Point mutations in an antibody Fv modelled against a DUF86 domain-containing protein

The starting design is an antibody Fv whose heavy-chain and light-chain loops sit against a largely helical surface of the target, a DUF86 domain-containing protein from Euryarchaeota. All structures and outcomes described here are computed rather than measured.

Target sequence: MDVLNNIVTSLDDLISAIENDGSCKEKQVGFTKSIEMAWEAYSKGKIDTKIAALPKVMYIYATQELPKEIENQDLSKVLRDLKQFKNTMKHAVEPSYK

Starting design: VH: QVQLVQSGAEVKKPGSSVKVSCKASGGSFGIFVFHWVRQAPGQGLEYLGYIILDFGYTNYNEKFKGRVTITADKSTSTAYMELSSLRSEDTAVYYCARGTDYDPADGLDYWGQGTMVTVSS VL: DVVMTQSPLSLPVTLGQPASISCRSSQSLELLFGINELYWFQQRPGQSPRRLIYKASNRDSGVPDRFSGSGSGTDFTLKISRVEAEDVGVYYCMQGARRSPTFGQGTKLEIK

The predicted pose of the binder on its target:
């Protein structure tokens, strides 16, 4: 299952939409869904990799807080947080994080 | 094994600020969520907020809006909680606790020893 | 905020007998995929809290099997099958399903 690629792709699409001053709601929904699918796969034992096991607070951020921040048009904060989200995922896959 | 070691007890005057540290040591590195919880003498546990170490995202209990600031230094695996405009009712033991690094099922599985903060005239 | 209500608040128990603590939430703690974000902590006198149960029914490593958690949605229970002297302390439930976790009031377990 290509769970990591779905998250990275949807996250990059959302970041790009915000940077290009485009409509970002559809991209936000896609990213949120990719996170929900990763949690479902993990909870059903279909994923063994550490990258699919994000901390619960990041799941809550992506599914509960991020939609509110997008609706409130706080896009500079959203962009900063999403880039840090991506950086955090990079650290989760590096061999030095065992 | 993971260990959370907090800074020592503090005695503060009303209106001042306190900054408590929590250093994680031992165990593996990864995504850390540092939670802060307090307990007034003879009372229950009260949640203050969290920070996701590498993400930098913070969340605060609305009860403490504007008075609590949580920060972290990932190079030292240390989180900090600063509470300003202290009042006598802020007298409590302040705990840090860690969320697990890779398992979204985990939260508050390791606790620090607590830091007593006494606010008195 | 999600309000967590524990009962009883004081629980005297005869050594070797069972004990049961109820925790109810003002909102469902079930996230997507049937996961209930309900946690139980034990705080022995003079000690930091210790997590006993995560996700409603999962016992942490090193927690004796006489402790068990059950429930879903808004109604949860911690059971101790045979209370031992070391079980004296205060027990808290906590929800982690919403932005800001919240604790129940605590249940003081003591040997009568």
């Amino acid at each position: 299952m290509d769970v990591l690629n779905n998250i990275v792709t949807s996250l990059d699409d959302l970041i790009s939409a915000i940077e290009n001053d485009g409509s970002c709601k559809e991209k936000q929904v896609g990213f949120t869904k990719s996170i929900e699918m990763a949690w479902e796969a993990y909870s059903k034992g279909k994923i063994d990799t550490k990258i699919a096991a994000l901390p619960k607070v990041m799941y809550i951020y992506a599914t509960q807080e991020l939609p509110k921040e997008i609706e409130n048009q706080d896009l500079s904060k959203v962009l900063r947080d999403l880039k840090q989200f991506k950086n955090t995922m990079k650290h989760a896959v590096e061999p030095s994080y065992k | 094994q993971v260990q959370l070691v907090q800074s020592g007890a503090e005695v503060k005057k009303p209106g001042s600020s306190v900054k408590v540290s929590c250093k994680a040591s031992g165990g593996s590195f990864g995504i850390f969520v540092f939670h802060w919880v307090r307990q007034a003498p003879g009372q229950g546990l009260e949640y203050l907020g969290y920070i996701i170490l590498d993400f930098g995202y913070t969340n605060y209990n609305e009860k403490f809006k504007g008075r609590v600031t949580i920060t972290a230094d990932k190079s030292t695996s240390t989180a900090y909680m600063e509470l300003s405009s202290l009042r006598s009712e802020d007298t409590a033991v302040y705990y840090c606790a860690r969320g697990t690094d890779y398992d979204p099922a985990d939260g508050l599985d390791y606790w620090g020893q607590g830091t007593m903060v006494t606010v008195s005239s | 905020d999600v309000v967590m209500t524990q009962s009883p608040l004081s629980l005297p128990v005869t050594l070797g007998q069972p004990a049961s603590i109820s925790c109810r939430s003002s909102q469902s703690l079930e996230l997507l995929f049937g996961i209930n974000e309900l946690y139980w902590f034990q705080q022995r006198p003079g000690q930091s809290p210790r997590r006993l149960i995560y996700k409603a029914s999962n016992r942490d490593s090193g927690v004796p099997d006489r402790f068990s958690g059950s429930g879903s949605g808004t109604d949860f229970t911690l059971k101790i099958s045979r209370v031992e002297a070391e079980d004296v302390g205060v027990y808290y439930c906590m929800q982690g399903a919403r932005r800001s976790p919240t604790f129940g009031q605590g249940t003081k377990l003591e040997i009568k």

Residues are numbered sequentially along each chain, not by an antibody convention. Heavy-chain Val33, Tyr50 and Ile52 gather around target Val57, while CDR-H3 reaches target Trp39 and Tyr42. Light-chain CDR-L1 lies over target Glu36, Trp39, Glu40 and Tyr59. Salt bridges join light-chain Glu37 to target Lys56 and light-chain Arg99 to target Glu65. Each variant is made from, and compared with, the running best, initially this design.

Variant 1. Heavy-chain Ile52→Met, in CDR-H2, leaves predicted affinity about unchanged and is not kept. Methionine retains the contact with target Val57 and adds Pro55. However, heavy-chain Ile31 loses target Pro55, and heavy-chain Phe55 loses target Tyr61 and Asp81, so gains and losses may cancel.

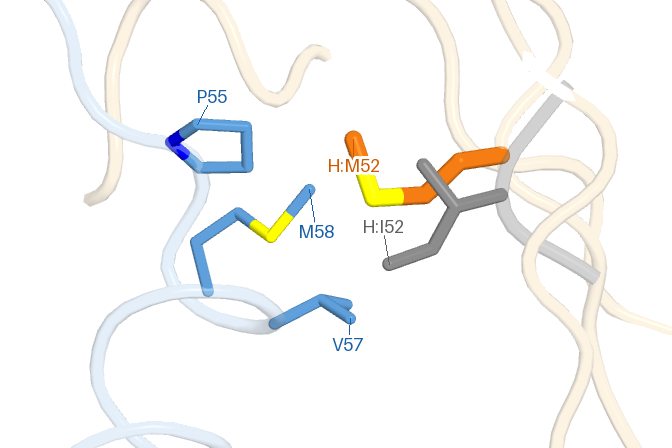
Heavy-chain Ile52→Met near target Pro55, Val57 and Met58, with the old side chain gray, the new one orange and target residues blue. Only one of the repeated predictions is pictured each time, with dashes for its possible hydrogen bonds; some don't hold up in repeat predictions, and the text doesn't count them.

Variant 2. Heavy-chain Phe55→His, in CDR-H2, comes out behind in the prediction and is dropped. Phenylalanine rests against target Tyr61, Asp81, Gln84 and Phe85, and its backbone hydrogen-bonds to Thr88. The variant cannot be placed reliably, but a more polar ring may suit this partly aromatic patch less well.

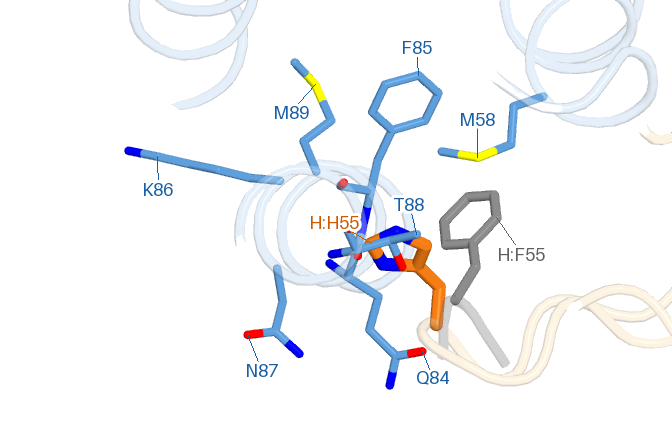
Heavy-chain Phe55→His, overlaid on the earlier pose, near target Gln84, Phe85 and Thr88.

Variant 3. Heavy-chain Phe55→Ala increases predicted affinity and becomes the running best. Alanine gives up the ring's contacts and touches only target Thr88, while light-chain Leu32 gains a backbone hydrogen bond to target Trp39. In this design heavy-chain Tyr57 covers the vacated target residues Asp81, Gln84 and Phe85. A small side chain may make room for that arrangement where phenylalanine and histidine do not.

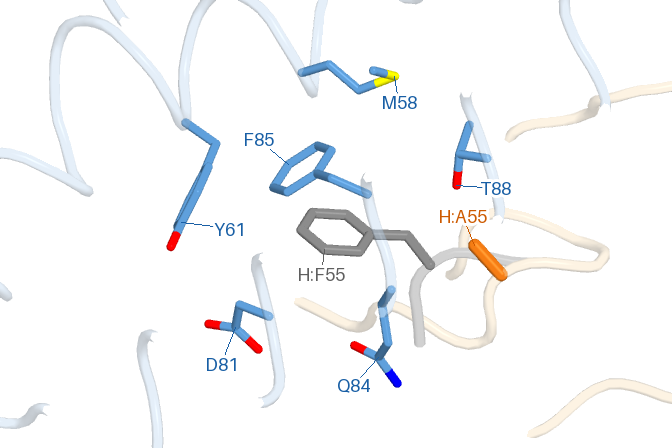
Heavy-chain Phe55→Ala near target Tyr61, Asp81, Gln84, Phe85 and Thr88.

Variant 4. Heavy-chain Ile52→Tyr is predicted to be severely damaging and is discarded. Isoleucine lies against target Val57, whereas tyrosine yields no dependable model of the complex. Since flexible methionine is tolerated, the rigid bulk of the ring is a plausible cause.

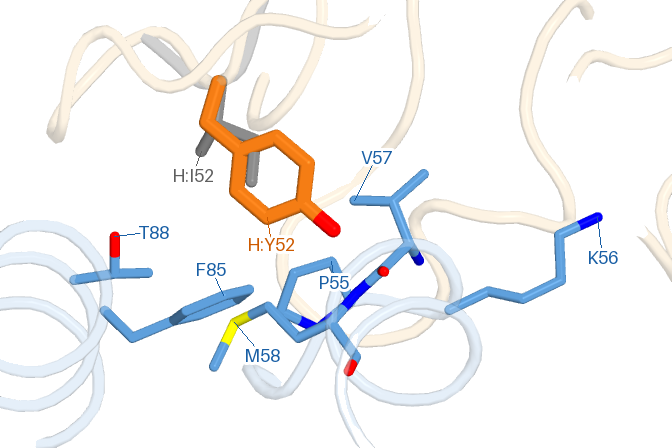
Heavy-chain Ile52→Tyr, overlaid on the earlier pose, near target Pro55, Val57 and Thr88.

Variant 5. Light-chain Arg99→Pro, in CDR-L3, is far inferior by the score and is not retained. Arginine contacts target Glu65, and with proline the binder's placement becomes uncertain. Proline removes a positive charge beside an acidic residue and also constrains the backbone; either could be responsible.

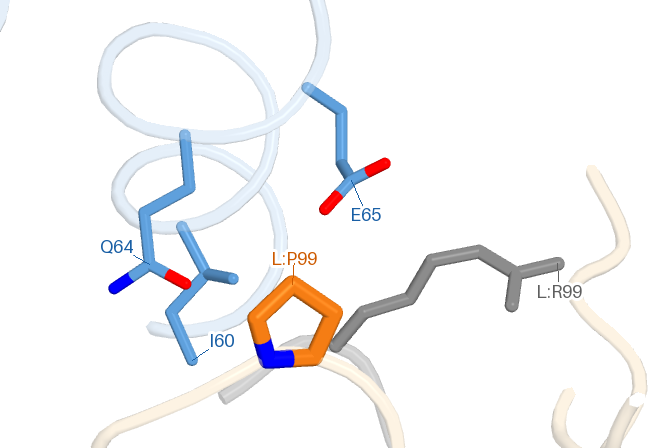
Light-chain Arg99→Pro, overlaid on the earlier pose, near target Ile60, Gln64 and Glu65.

Variant 6. Heavy-chain Ile31→Met, in CDR-H1, is predicted to be tolerated without benefit, so the running best stands. Methionine keeps the contacts with target Thr88, His91 and Ala92 and extends to Ala53 and Leu54. Touching more of this surface is apparently not enough.

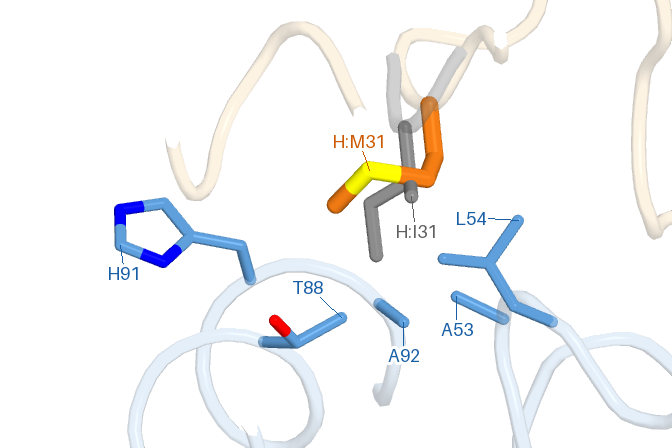
Heavy-chain Ile31→Met near target Ala53, Leu54, Thr88, His91 and Ala92.

Variant 7. With light-chain Glu37→Gly, in CDR-L1, predicted affinity decreases sharply, and the glutamate stays. Glycine cannot form the salt bridge to target Lys56, and no trustworthy pose emerges. This suggests that the charge pair anchors the interface, although added backbone flexibility may also matter.

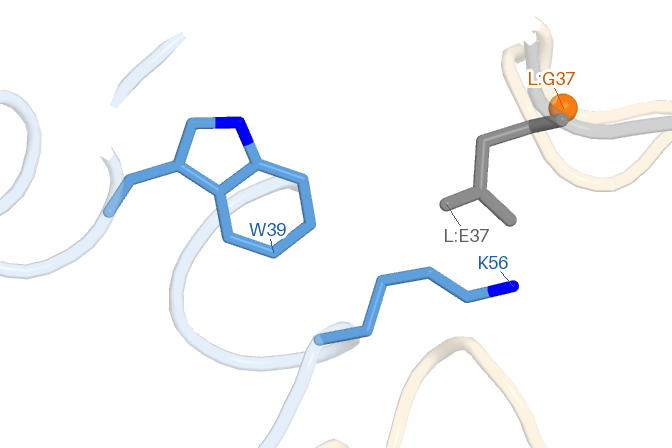
Light-chain Glu37→Gly, overlaid on the earlier pose, near target Trp39 and Lys56.

Variant 8. Heavy-chain Tyr57→Asp, in CDR-H2, falls far behind in the prediction and is rejected. Tyrosine spans target Tyr61, Asp81, Gln84 and Phe85, while the variant's position is unresolved. Aspartate is probably too short to cover this patch and may be repelled by target Asp81.

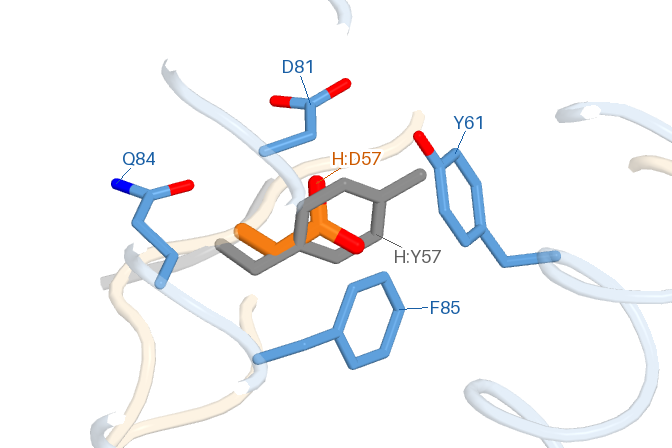
Heavy-chain Tyr57→Asp, overlaid on the earlier pose, near target Tyr61, Asp81, Gln84 and Phe85.

Variant 9. Heavy-chain Phe29→Val, in CDR-H1, is about level by the score and is not adopted. Phenylalanine only grazes target Tyr97, and valine only grazes Lys98, consistent with a peripheral position. Heavy-chain Ile31 loses target Ala92 at no evident cost.

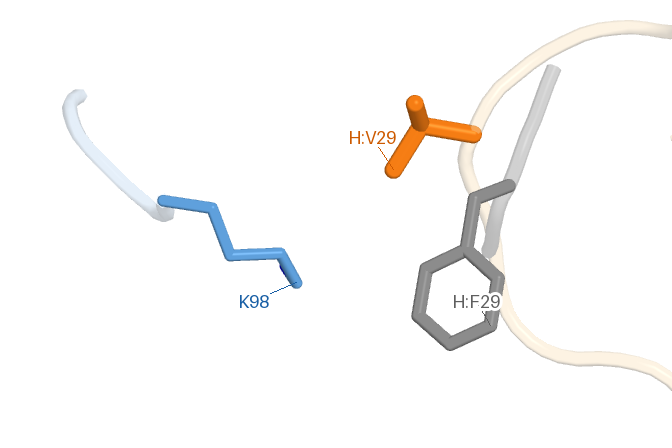
Heavy-chain Phe29→Val near target Lys98, with the old binder overlaid on the new pose.

Variant 10. Heavy-chain Val33→Leu, in CDR-H1, is predicted to be advantageous and is carried forward. Valine sits against target Val57, which leucine merely brushes. Heavy-chain Ile31 gains target Leu54, while heavy-chain Tyr50 and Tyr57 lose target Val57 and Asp81, respectively. The longer side chain may reseat the loops, but the contacts alone do not explain the gain.

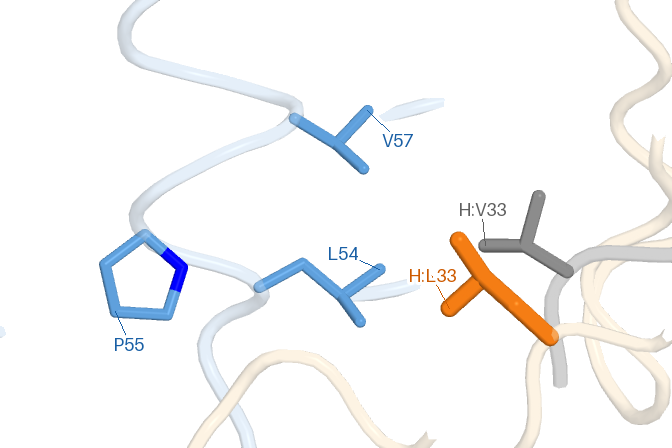
Heavy-chain Val33→Leu near target Leu54, Pro55 and Val57.

Variant 11. Heavy-chain Ile52→Tyr, now alongside heavy-chain Leu33, greatly decreases predicted affinity and is set aside. Isoleucine's faint contacts with target Leu54 and Thr88 give way to firmer ones with Ala53 and Thr88, and heavy-chain Asp106 gains a salt bridge to target Lys56. Yet heavy-chain Ile31 loses target Leu54 and Ala92, suggesting that the ring disturbs the seating of CDR-H1.

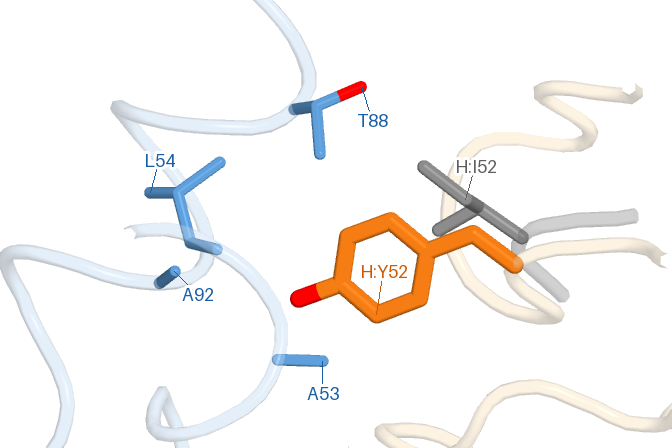
Heavy-chain Ile52→Tyr near target Ala53, Leu54, Thr88 and Ala92.

Variant 12. Heavy-chain Asp101→Phe, in CDR-H3, is inferior by the score and is not kept. Aspartate has no persistent target contact, whereas phenylalanine meets target Lys50 and Tyr97, and further contacts appear elsewhere. These additions do not account for the decline; the aspartate may instead support the loop's shape or charge balance.

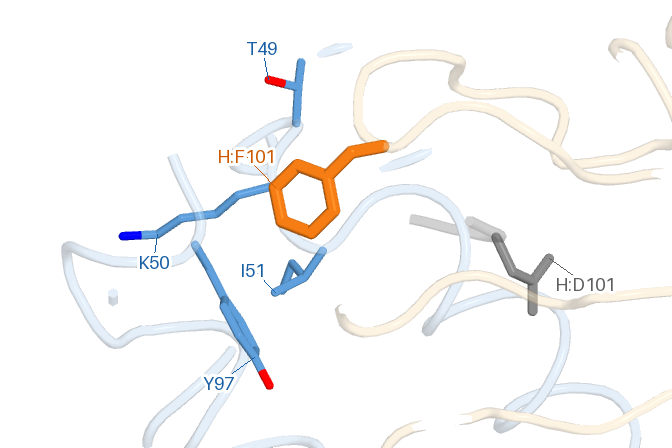
Heavy-chain Asp101→Phe near target Lys50 and Tyr97, with the old binder overlaid on the new pose.

Variant 13. Heavy-chain Tyr57→Gln is predicted to be highly damaging, and the tyrosine remains. Its ring lies on target Gln84 and Phe85, while glutamine leaves the complex poorly defined. Because a neutral replacement suffers as aspartate does, loss of the aromatic surface is a likelier common cause than charge.

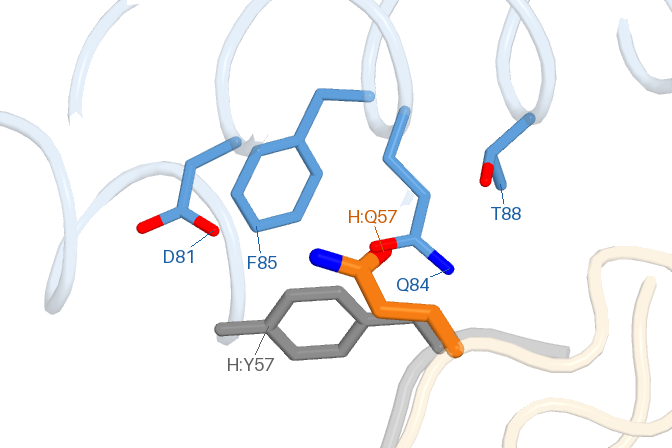
Heavy-chain Tyr57→Gln, overlaid on the earlier pose, near target Asp81, Gln84, Phe85 and Thr88.

Variant 14. Heavy-chain Ile31→Ser comes out ahead in the prediction and becomes the running best. Isoleucine touches target Leu54, His91, Ala92 and Tyr97; serine touches target Ile51 and Leu54 and forms a backbone-to-backbone hydrogen bond with Ala53. Heavy-chain Phe32 gains target Ala52, and heavy-chain Pro104 gains target Ile47 and Ala53. The small side chain probably lets CDR-H1 approach this target loop more closely than isoleucine or methionine allows.

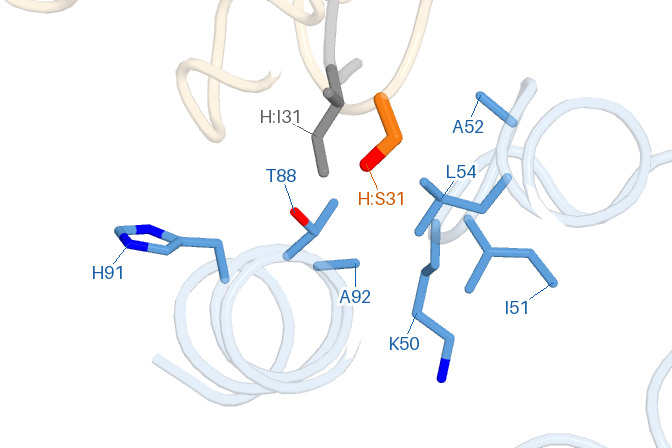
Heavy-chain Ile31→Ser near target Ile51, Ala52, Leu54, His91 and Ala92.

Variant 15. Heavy-chain Ile52→Tyr, now alongside heavy-chain Ser31, comes out far behind in the prediction and is dropped. Tyrosine presses on target Thr88, where isoleucine only skims Leu54 and Thr88. Heavy-chain Ser31 loses its hydrogen bond to target Ala53 and its contact with Leu54, and heavy-chain Phe32 loses target Ala52. The ring again appears to hold CDR-H1 away from the target.

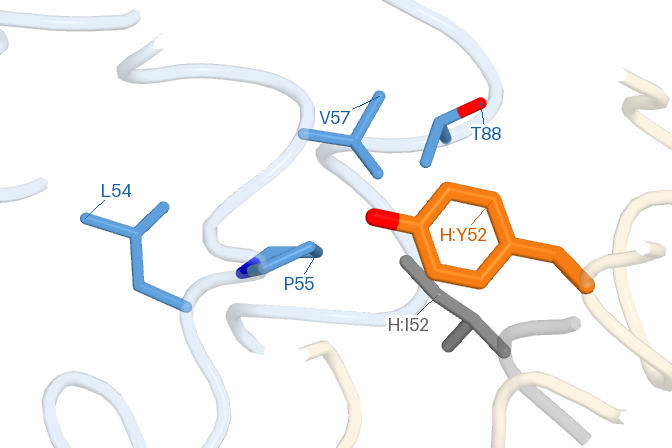
Heavy-chain Ile52→Tyr near target Leu54, Pro55, Val57 and Thr88.

Variant 16. Heavy-chain Thr58→Ile, in CDR-H2, makes little difference to predicted affinity and is not adopted. Neither residue holds a stable contact with the target, which fits the neutral result.

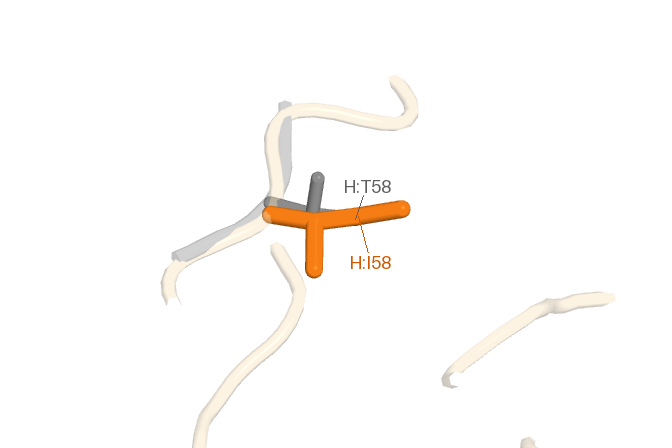
Heavy-chain Thr58→Ile, with no target residue close enough to be drawn.

The overall best is variant 14, carrying heavy-chain Ile31→Ser + Val33→Leu + Phe55→Ala with an unchanged light chain. It is far superior to the starting design by the score, and its interface is predicted with confidence.

Final design: VH: QVQLVQSGAEVKKPGSSVKVSCKASGGSFGSFLFHWVRQAPGQGLEYLGYIILDAGYTNYNEKFKGRVTITADKSTSTAYMELSSLRSEDTAVYYCARGTDYDPADGLDYWGQGTMVTVSS VL: DVVMTQSPLSLPVTLGQPASISCRSSQSLELLFGINELYWFQQRPGQSPRRLIYKASNRDSGVPDRFSGSGSGTDFTLKISRVEAEDVGVYYCMQGARRSPTFGQGTKLEIK

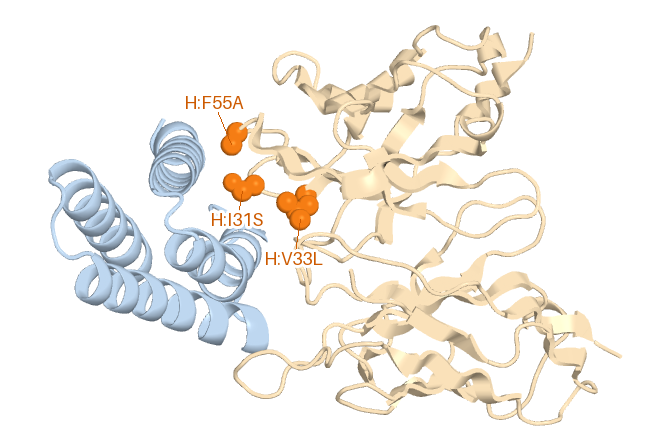
The final complex, with the target pale blue, the binder pale orange and the side chains that differ from the start as orange spheres.

Against this target, the predictions favor complementary charges and a well-placed aromatic ring. Light-chain Glu37 and heavy-chain Asp106 pair with target Lys56, light-chain Arg99 lies beside target Glu65, and heavy-chain Tyr57 covers target Gln84 and Phe85. The hydrophobic light-chain residues Leu31, Leu32, Phe33 and Ile35 cover the region around target Trp39 and Tyr59, and CDR-H3 hydrogen-bonds to target Tyr42. No variant tests these last two sets of contacts or heavy-chain Asp106.

In the heavy chain, the predictions favor small residues at positions 31 and 55, leucine at 33 against target Ala53 and Val57, and a non-aromatic hydrophobic residue at 52. They disfavor tyrosine at 52, histidine at 55, phenylalanine at 101 and polar, non-aromatic residues at 57, as well as glycine at light-chain position 37 and proline at light-chain position 99. A close fit along target Ile51 to Leu54 appears to count for more than the extra contacts that bulky side chains provide.